Side-chain swaps in a nanobody against a DUF3052 protein

The target is a DUF3052 domain-containing protein from Pseudomonadota, possibly one domain of a longer chain. The site combines a helical face, neighbouring loops and a strand tyrosine, with acidic residues scattered among hydrophobic ones.

Target: MKSLLDKLGFKPGMTGWVRNRPAAFDETLNLPDTIPDGPADLILSFVTGQDEIAAALDGAMPYYARGGRLWFAYPKKSGSVPSDITRDHGWTALADAGLLAVTQIALDDDWSALRFRYRDEIARLTRKGEAGQSQAA

Starting nanobody: QVQLQESGGGLVQAGGSLRLSCKASGIILSINKTTWYRQAPGKERELVALIAPGGYTYTVDSVKGRFTISRDNVQNTVYLEMNNLKPEDTAVYYCNAMDAVRRKFYWGQGTQVTVSS

Modelled complex:
């Protein structure tokens, strides 16, 4: 069984940053939760409503390096946390920045996470026959 | 010896325009992310806009539609075009470059923008 860090693509030597981590994830998403000193290889931001997404992106974008792992965790419809975010709705701020969702995974019964990449990265990966590496949880 | 030099700040009336420049040496801005931040007196530094190596831009909601970030690869310079300026835009504006190879950020010294009502 893969750990949550493995599912997110975190590898030894990477700089990771988790933002607004719920206490339930303190052990399973044991990444720094303070602002990094430089670029982060993986950023995971927890958001509960569409009104939080632009501010979360504001905080993450300066530290996101192209090709890195930019994740947003949001409540599942089937979970116990109310939210107006879905896989397909609420992500306009990211789309306006040229970022599209490419992978979804489950973190637990209450939370999903979406990975975003730049549009031209998605097109390049598809042309190289690497589309099968984009997988849902 | 990376250097970032901001210029183009000054005093302007509300509704006016300014264009800030961030000229770099020792780092190539076309292959590194460049970010504009601003800091008003007594407040924390905040993101304004950024431009990624692929040319993708991001602008925060409070200045969206008024501010435009761009890059001149020949001059190795990133610009922030600021239109319809408001007193709330008064701040020192800082240029920041992410060096993907060295894995660090470099900062300019800032340029003052003052918008009078």
């Amino acid at each position: 069984m893969k750990s949550l860090l493995d599912k997110l693509g975190f590898k030894p030597g990477m700089t990771g940053w988790v933002r607004n981590r719920p206490a339930a994830f303190d052990e399973t998403l044991n990444l720094p939760d303070t602002i990094p000193d430089g670029p982060a290889d993986l950023i995971l931001s927890f958001v509960t409503g569409q009104d939080e997404i632009a501010a979360a992106l504001d905080g993450a974008m300066p530290y996101y390096a192209r090709g890195g792992r930019l994740w947003f965790a949001y409540p599942k419809k089937s979970g116990s946390v109310p939210s107006d975010i879905t896989r397909d709705h609420g992500w306009t701020a990211l789309a306006d920045a040229g970022l599209l969702a490419v992978t979804q995974i489950a973190l637990d019964d209450d939370w999903s996470a979406l990975r975003f990449r730049y549009r031209d990265e998605i097109a390049r990966l598809t042309r190289k026959g690497e589309a099968g590496q984009s997988q849902a949880a | 010896q990376v250097q970032l030099q901001e210029s183009g700040g000054g005093l302007v009336q509300a509704g006016g325009s300014l264009r800030l420049s961030c000229k770099a040496s020792g780092i190539i801005l076309s292959i590194n992310k460049t970010t504009w931040y601003r800091q008003a007196p007594g407040k924390e530094r905040e993101l304004v806009a950024l431009i990624a190596p692929g040319g993708y831009t991001y602008t925060v909601d409070s200045v969206k539609g008024r501010f435009t970030i761009s890059r001149d690869n020949v001059q190795n310079t990133v610009y922030l075009e600021m239109n319809n300026l408001k007193p709330e835009d008064t701040a020192v504006y800082y240029c920041n470059a992410m060096d993907a190879v060295r894995r660090k950020f470099y900062w300019g010294q800032g340029t003052q923008v003052t918008v009078s009502s």

Numbering runs sequentially along each chain, without an antibody scheme. All structures are predictions, and every effect comes from comparing modelled interfaces rather than from measurement. Each trial alters the incumbent, the best design so far.

Trial 1. F105L replaces a CDR3 phenylalanine that rests against target G38, P39 and Y63. Predicted affinity decreases sharply, and the model cannot place the nanobody reliably. Leucine is hydrophobic too, but probably cannot cover this patch as a flat ring does.

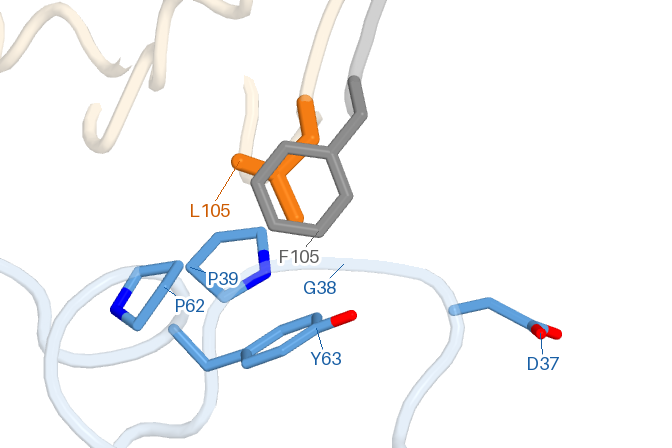
F105L beside target G38, P39 and Y63, with the old side chain gray, the new one orange and target residues blue. Dashes in these pictures mark polar contacts in a single prediction; the text goes by what most predictions agree on, which may be fewer bonds.

Trial 2. M98Y changes a CDR3 methionine touching target P39, Y63 and A65. The swap is predicted to destabilize the complex severely, leaving its arrangement uncertain. A rigid ring may not fit where a flexible chain did.

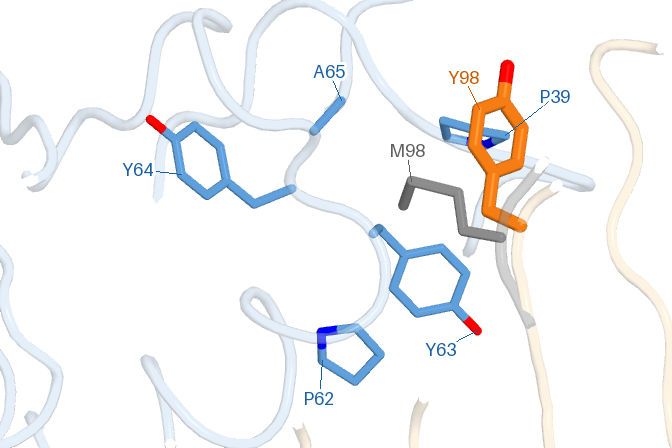
M98Y, laid onto the earlier pose, with target P39, Y63 and A65.

Trial 3. Y58F removes the hydroxyl from a CDR2 tyrosine that contacts target L57, D58, M61 and A97 and hydrogen-bonds to D58. The variant underperforms badly in silico, with no dependable binding mode. Since the ring remains, the lost hydrogen bond is the likely cause.

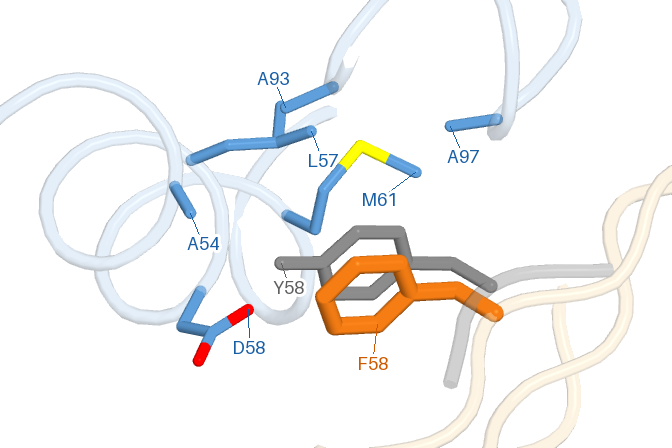
Y58F among target L57, D58, M61 and A97.

Trial 4. R103L replaces a CDR3 arginine that forms a salt bridge with target D41 and a hydrogen bond to the P39 backbone. Predicted affinity falls steeply, and the docking becomes unreliable. Leucine can make neither polar contact, and its short, branched shape may offer little in exchange.

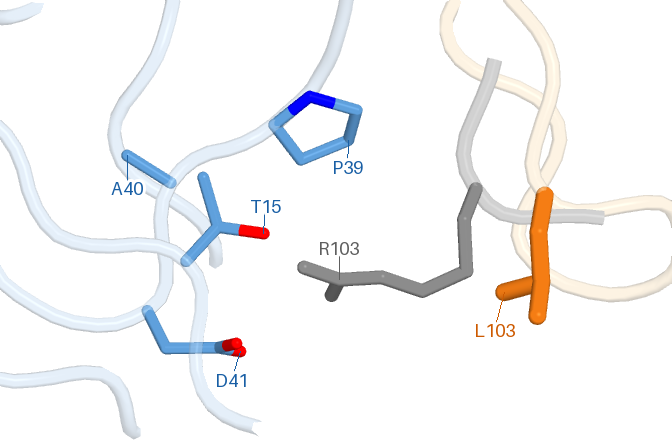
R103L, laid onto the earlier pose, with target P39, A40 and D41.

Trial 5. M98T returns to the methionine lying against target P39, Y63 and A65. A large destabilization is predicted, and the model settles on no trustworthy placement. Threonine is probably too short and polar to fill the space.

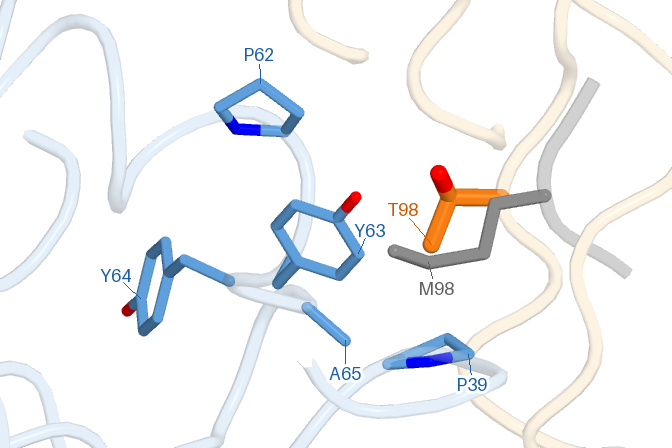
M98T near target P39, Y63 and A65.

Trial 6. K33A trims a CDR1 lysine that hydrogen-bonds to the backbone of target M61 and Y64. Predicted affinity is essentially unchanged, so the incumbent stays. Alanine only grazes target M61 and Y118, and the nanobody shifts. Its I31 and N32 gain hydrogen bonds to target R66, while its Y37, L47 and A52 each lose a contact, and A52 gains another with target M61. These changes may roughly cancel.

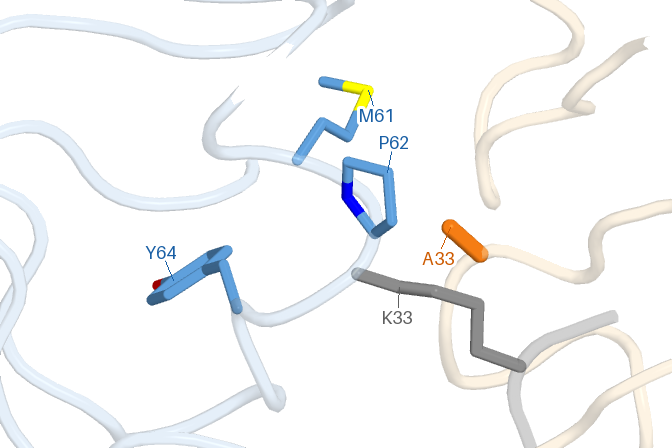
K33A with target M61, P62 and Y64.

Trial 7. F105M puts a flexible chain in place of the ring covering target G38, P39 and Y63. In silico it underperforms by a wide margin, and its position on the target is uncertain. As with leucine, hydrophobicity alone seems insufficient.

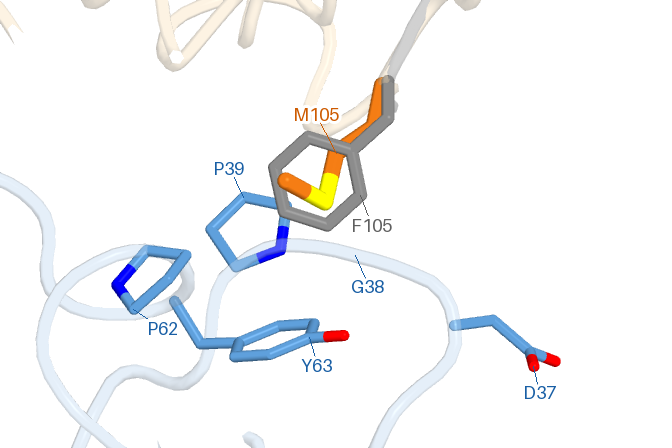
F105M near target G38, P39 and Y63.

Trial 8. Y56R replaces a CDR2 tyrosine that touches target G98, Y118, R119 and D120, hydrogen-bonding to both the side chain and backbone of D120. Predicted affinity increases, and this variant becomes the incumbent. Arginine keeps the Y118 contact and forms a salt bridge with D120, though it sits near the like-charged target R66. Elsewhere, binder K33 gains a hydrogen bond to the target P62 backbone, and CDR3 contacts rearrange. The gain could come from the salt bridge, from shedding the ring or from these adjustments.

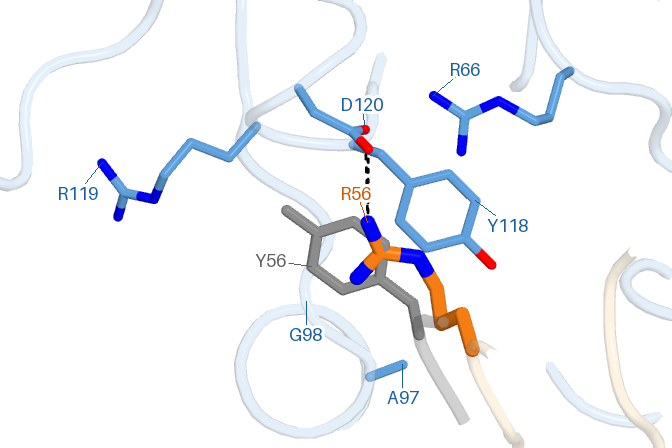
Y56R with target R66, Y118 and D120.

Trial 9. F105D introduces an acid where the ring now meets target D37, G38 and Y63. The complex is predicted to be much less stable, with no clear geometry. Aspartate gives up the ring's surface and may also repel D37.

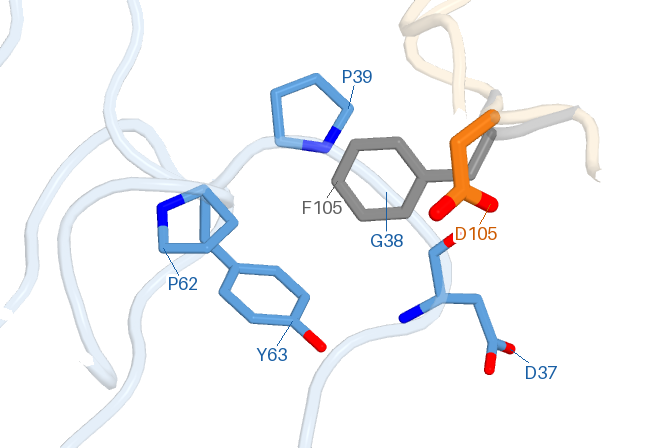
F105D, laid onto the earlier pose, with target D37, G38 and Y63.

Trial 10. F105Y adds a hydroxyl to that same ring beside target D37, G38 and Y63. Predicted affinity drops heavily, and the model loses confidence in the complex. An aromatic ring is evidently not enough, perhaps because the hydroxyl finds no room or no partner.

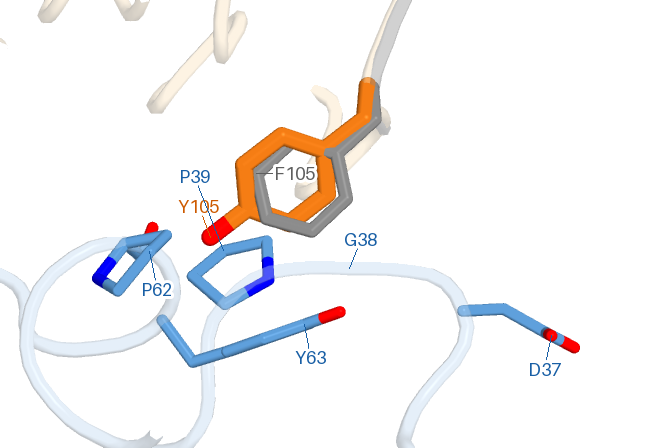
F105Y, laid onto the earlier pose, with target D37, G38 and Y63.

Trial 11. M98T is tried on the Y56R incumbent, where the methionine touches target P39 and A65. It again underperforms severely in silico and cannot be placed reliably. The change in CDR2 apparently does not relieve the need for a longer chain here.

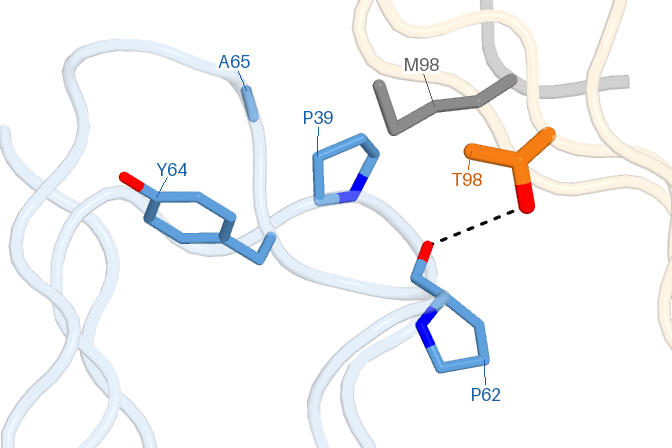
M98T near target P39, Y64 and A65.

Trial 12. R56N replaces the arginine that contacts target Y118, pairs with D120 and lies near R66. The swap is predicted to stabilize the complex and is carried forward. Asparagine touches only Y118, while binder A52 and M98 regain contacts with target Y118 and Y63, respectively. The salt bridge is therefore dispensable in the model. A compact, neutral residue may avoid both tyrosine's bulk and arginine's repulsion from R66.

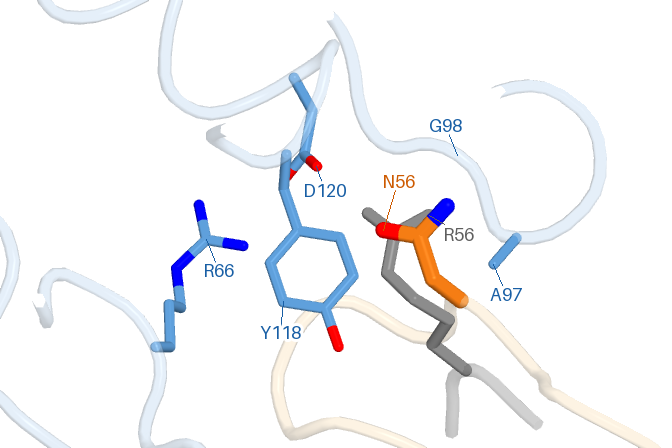
R56N with target R66, Y118 and D120.

Trial 13. M98L exchanges the methionine, once more touching target P39, Y63 and A65, for a residue of similar size. Predicted affinity decreases greatly. Leucine retains only the P39 contact. Together with tyrosine and threonine, this suggests that the space calls for methionine's slender, unbranched reach.

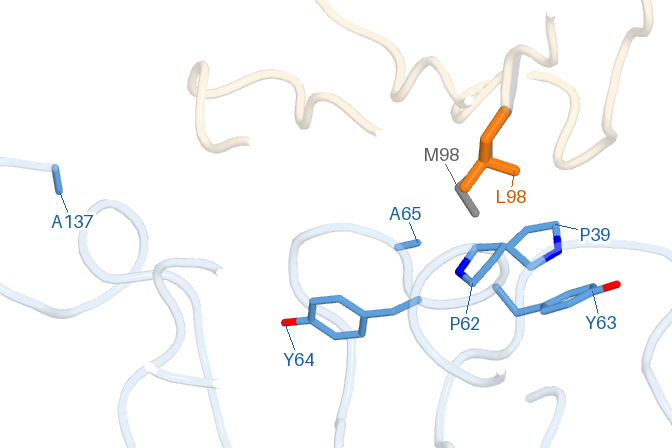
M98L near target P39, Y63 and A65.

Trial 14. R103M replaces the arginine that now hydrogen-bonds to target T15 and the P39 backbone while pairing with D41. The variant performs about equally in silico, and the incumbent is kept. Methionine lies against target P39 and A40, perhaps making up for the lost polar contacts. Charge alone thus seems unlikely to explain the leucine result. A long, unbranched chain may matter more, although the two swaps were made on different incumbents.

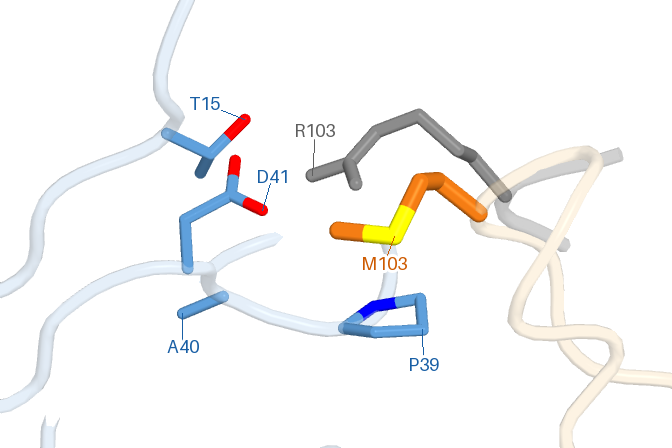
R103M with target T15, P39, A40 and D41.

Trial 15. K33Q changes the lysine that now touches target P62 and hydrogen-bonds to the backbone of M61, P62 and Y64. This variant outperforms the incumbent in silico and replaces it. Glutamine keeps just the M61 hydrogen bond, while binder L50 gains contact with target P62 and binder Y58 loses contact with M61. The contacts do not readily explain the gain. Glutamine may avoid the cost of burying a charge while keeping an anchor that alanine lacks.

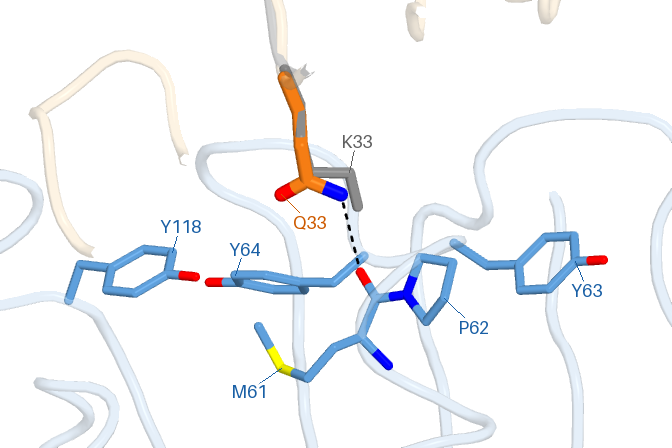
Q33 from the K33Q swap, with target M61, P62 and Y64.

Trial 16. Y58S shrinks the tyrosine that touches target L57, D58 and A97 and hydrogen-bonds to D58. The swap is predicted to destabilize the complex strongly, leaving the binding mode unresolved. Serine has a hydroxyl but probably cannot reach the aspartate, and it gives up the ring's packing.

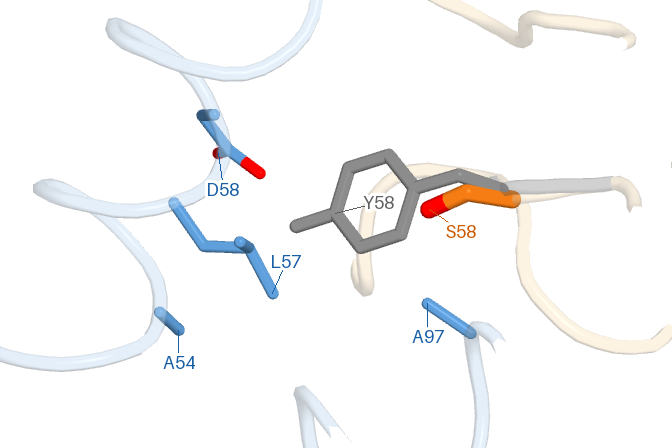
Y58S, laid onto the earlier pose, with target L57, D58 and A97.

The best design overall is K33Q/Y56N, with position 56 reached by way of arginine. Its predicted affinity is far higher than that of the starting nanobody, and its interface is modelled with confidence.

Final nanobody: QVQLQESGGGLVQAGGSLRLSCKASGIILSINQTTWYRQAPGKERELVALIAPGGNTYTVDSVKGRFTISRDNVQNTVYLEMNNLKPEDTAVYYCNAMDAVRRKFYWGQGTQVTVSS

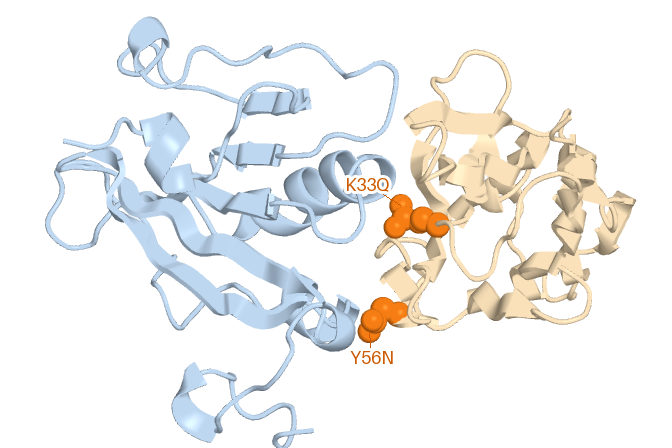
The whole final complex, with the target pale blue, the binder pale orange and side chains that differ from the start as orange spheres.

The predictions favor keeping three binder anchors. Y58 seems to need both its ring, against target L57 and A97, and its hydroxyl, directed at target D58. M98 supplies a flexible hydrophobic chain against target P39 and Y63, and F105 lays a plain aromatic ring over target D37, G38, P39 and Y63. Even conservative swaps at these positions are best avoided. Binder Y37, L47, L50 and V60 add hydrophobic contacts around target D58, M61 and P62, but were not varied.

Elsewhere, the predictions favor neutral amides: glutamine at binder position 33, bonding to the target M61 backbone, and asparagine at 56, beside target Y118, in preference to a bulky ring or a positive charge near target R66. Binder position 103 appears to suit a long, unbranched chain, either arginine pairing with target D41 or methionine against P39 and A40, while leucine is disfavored.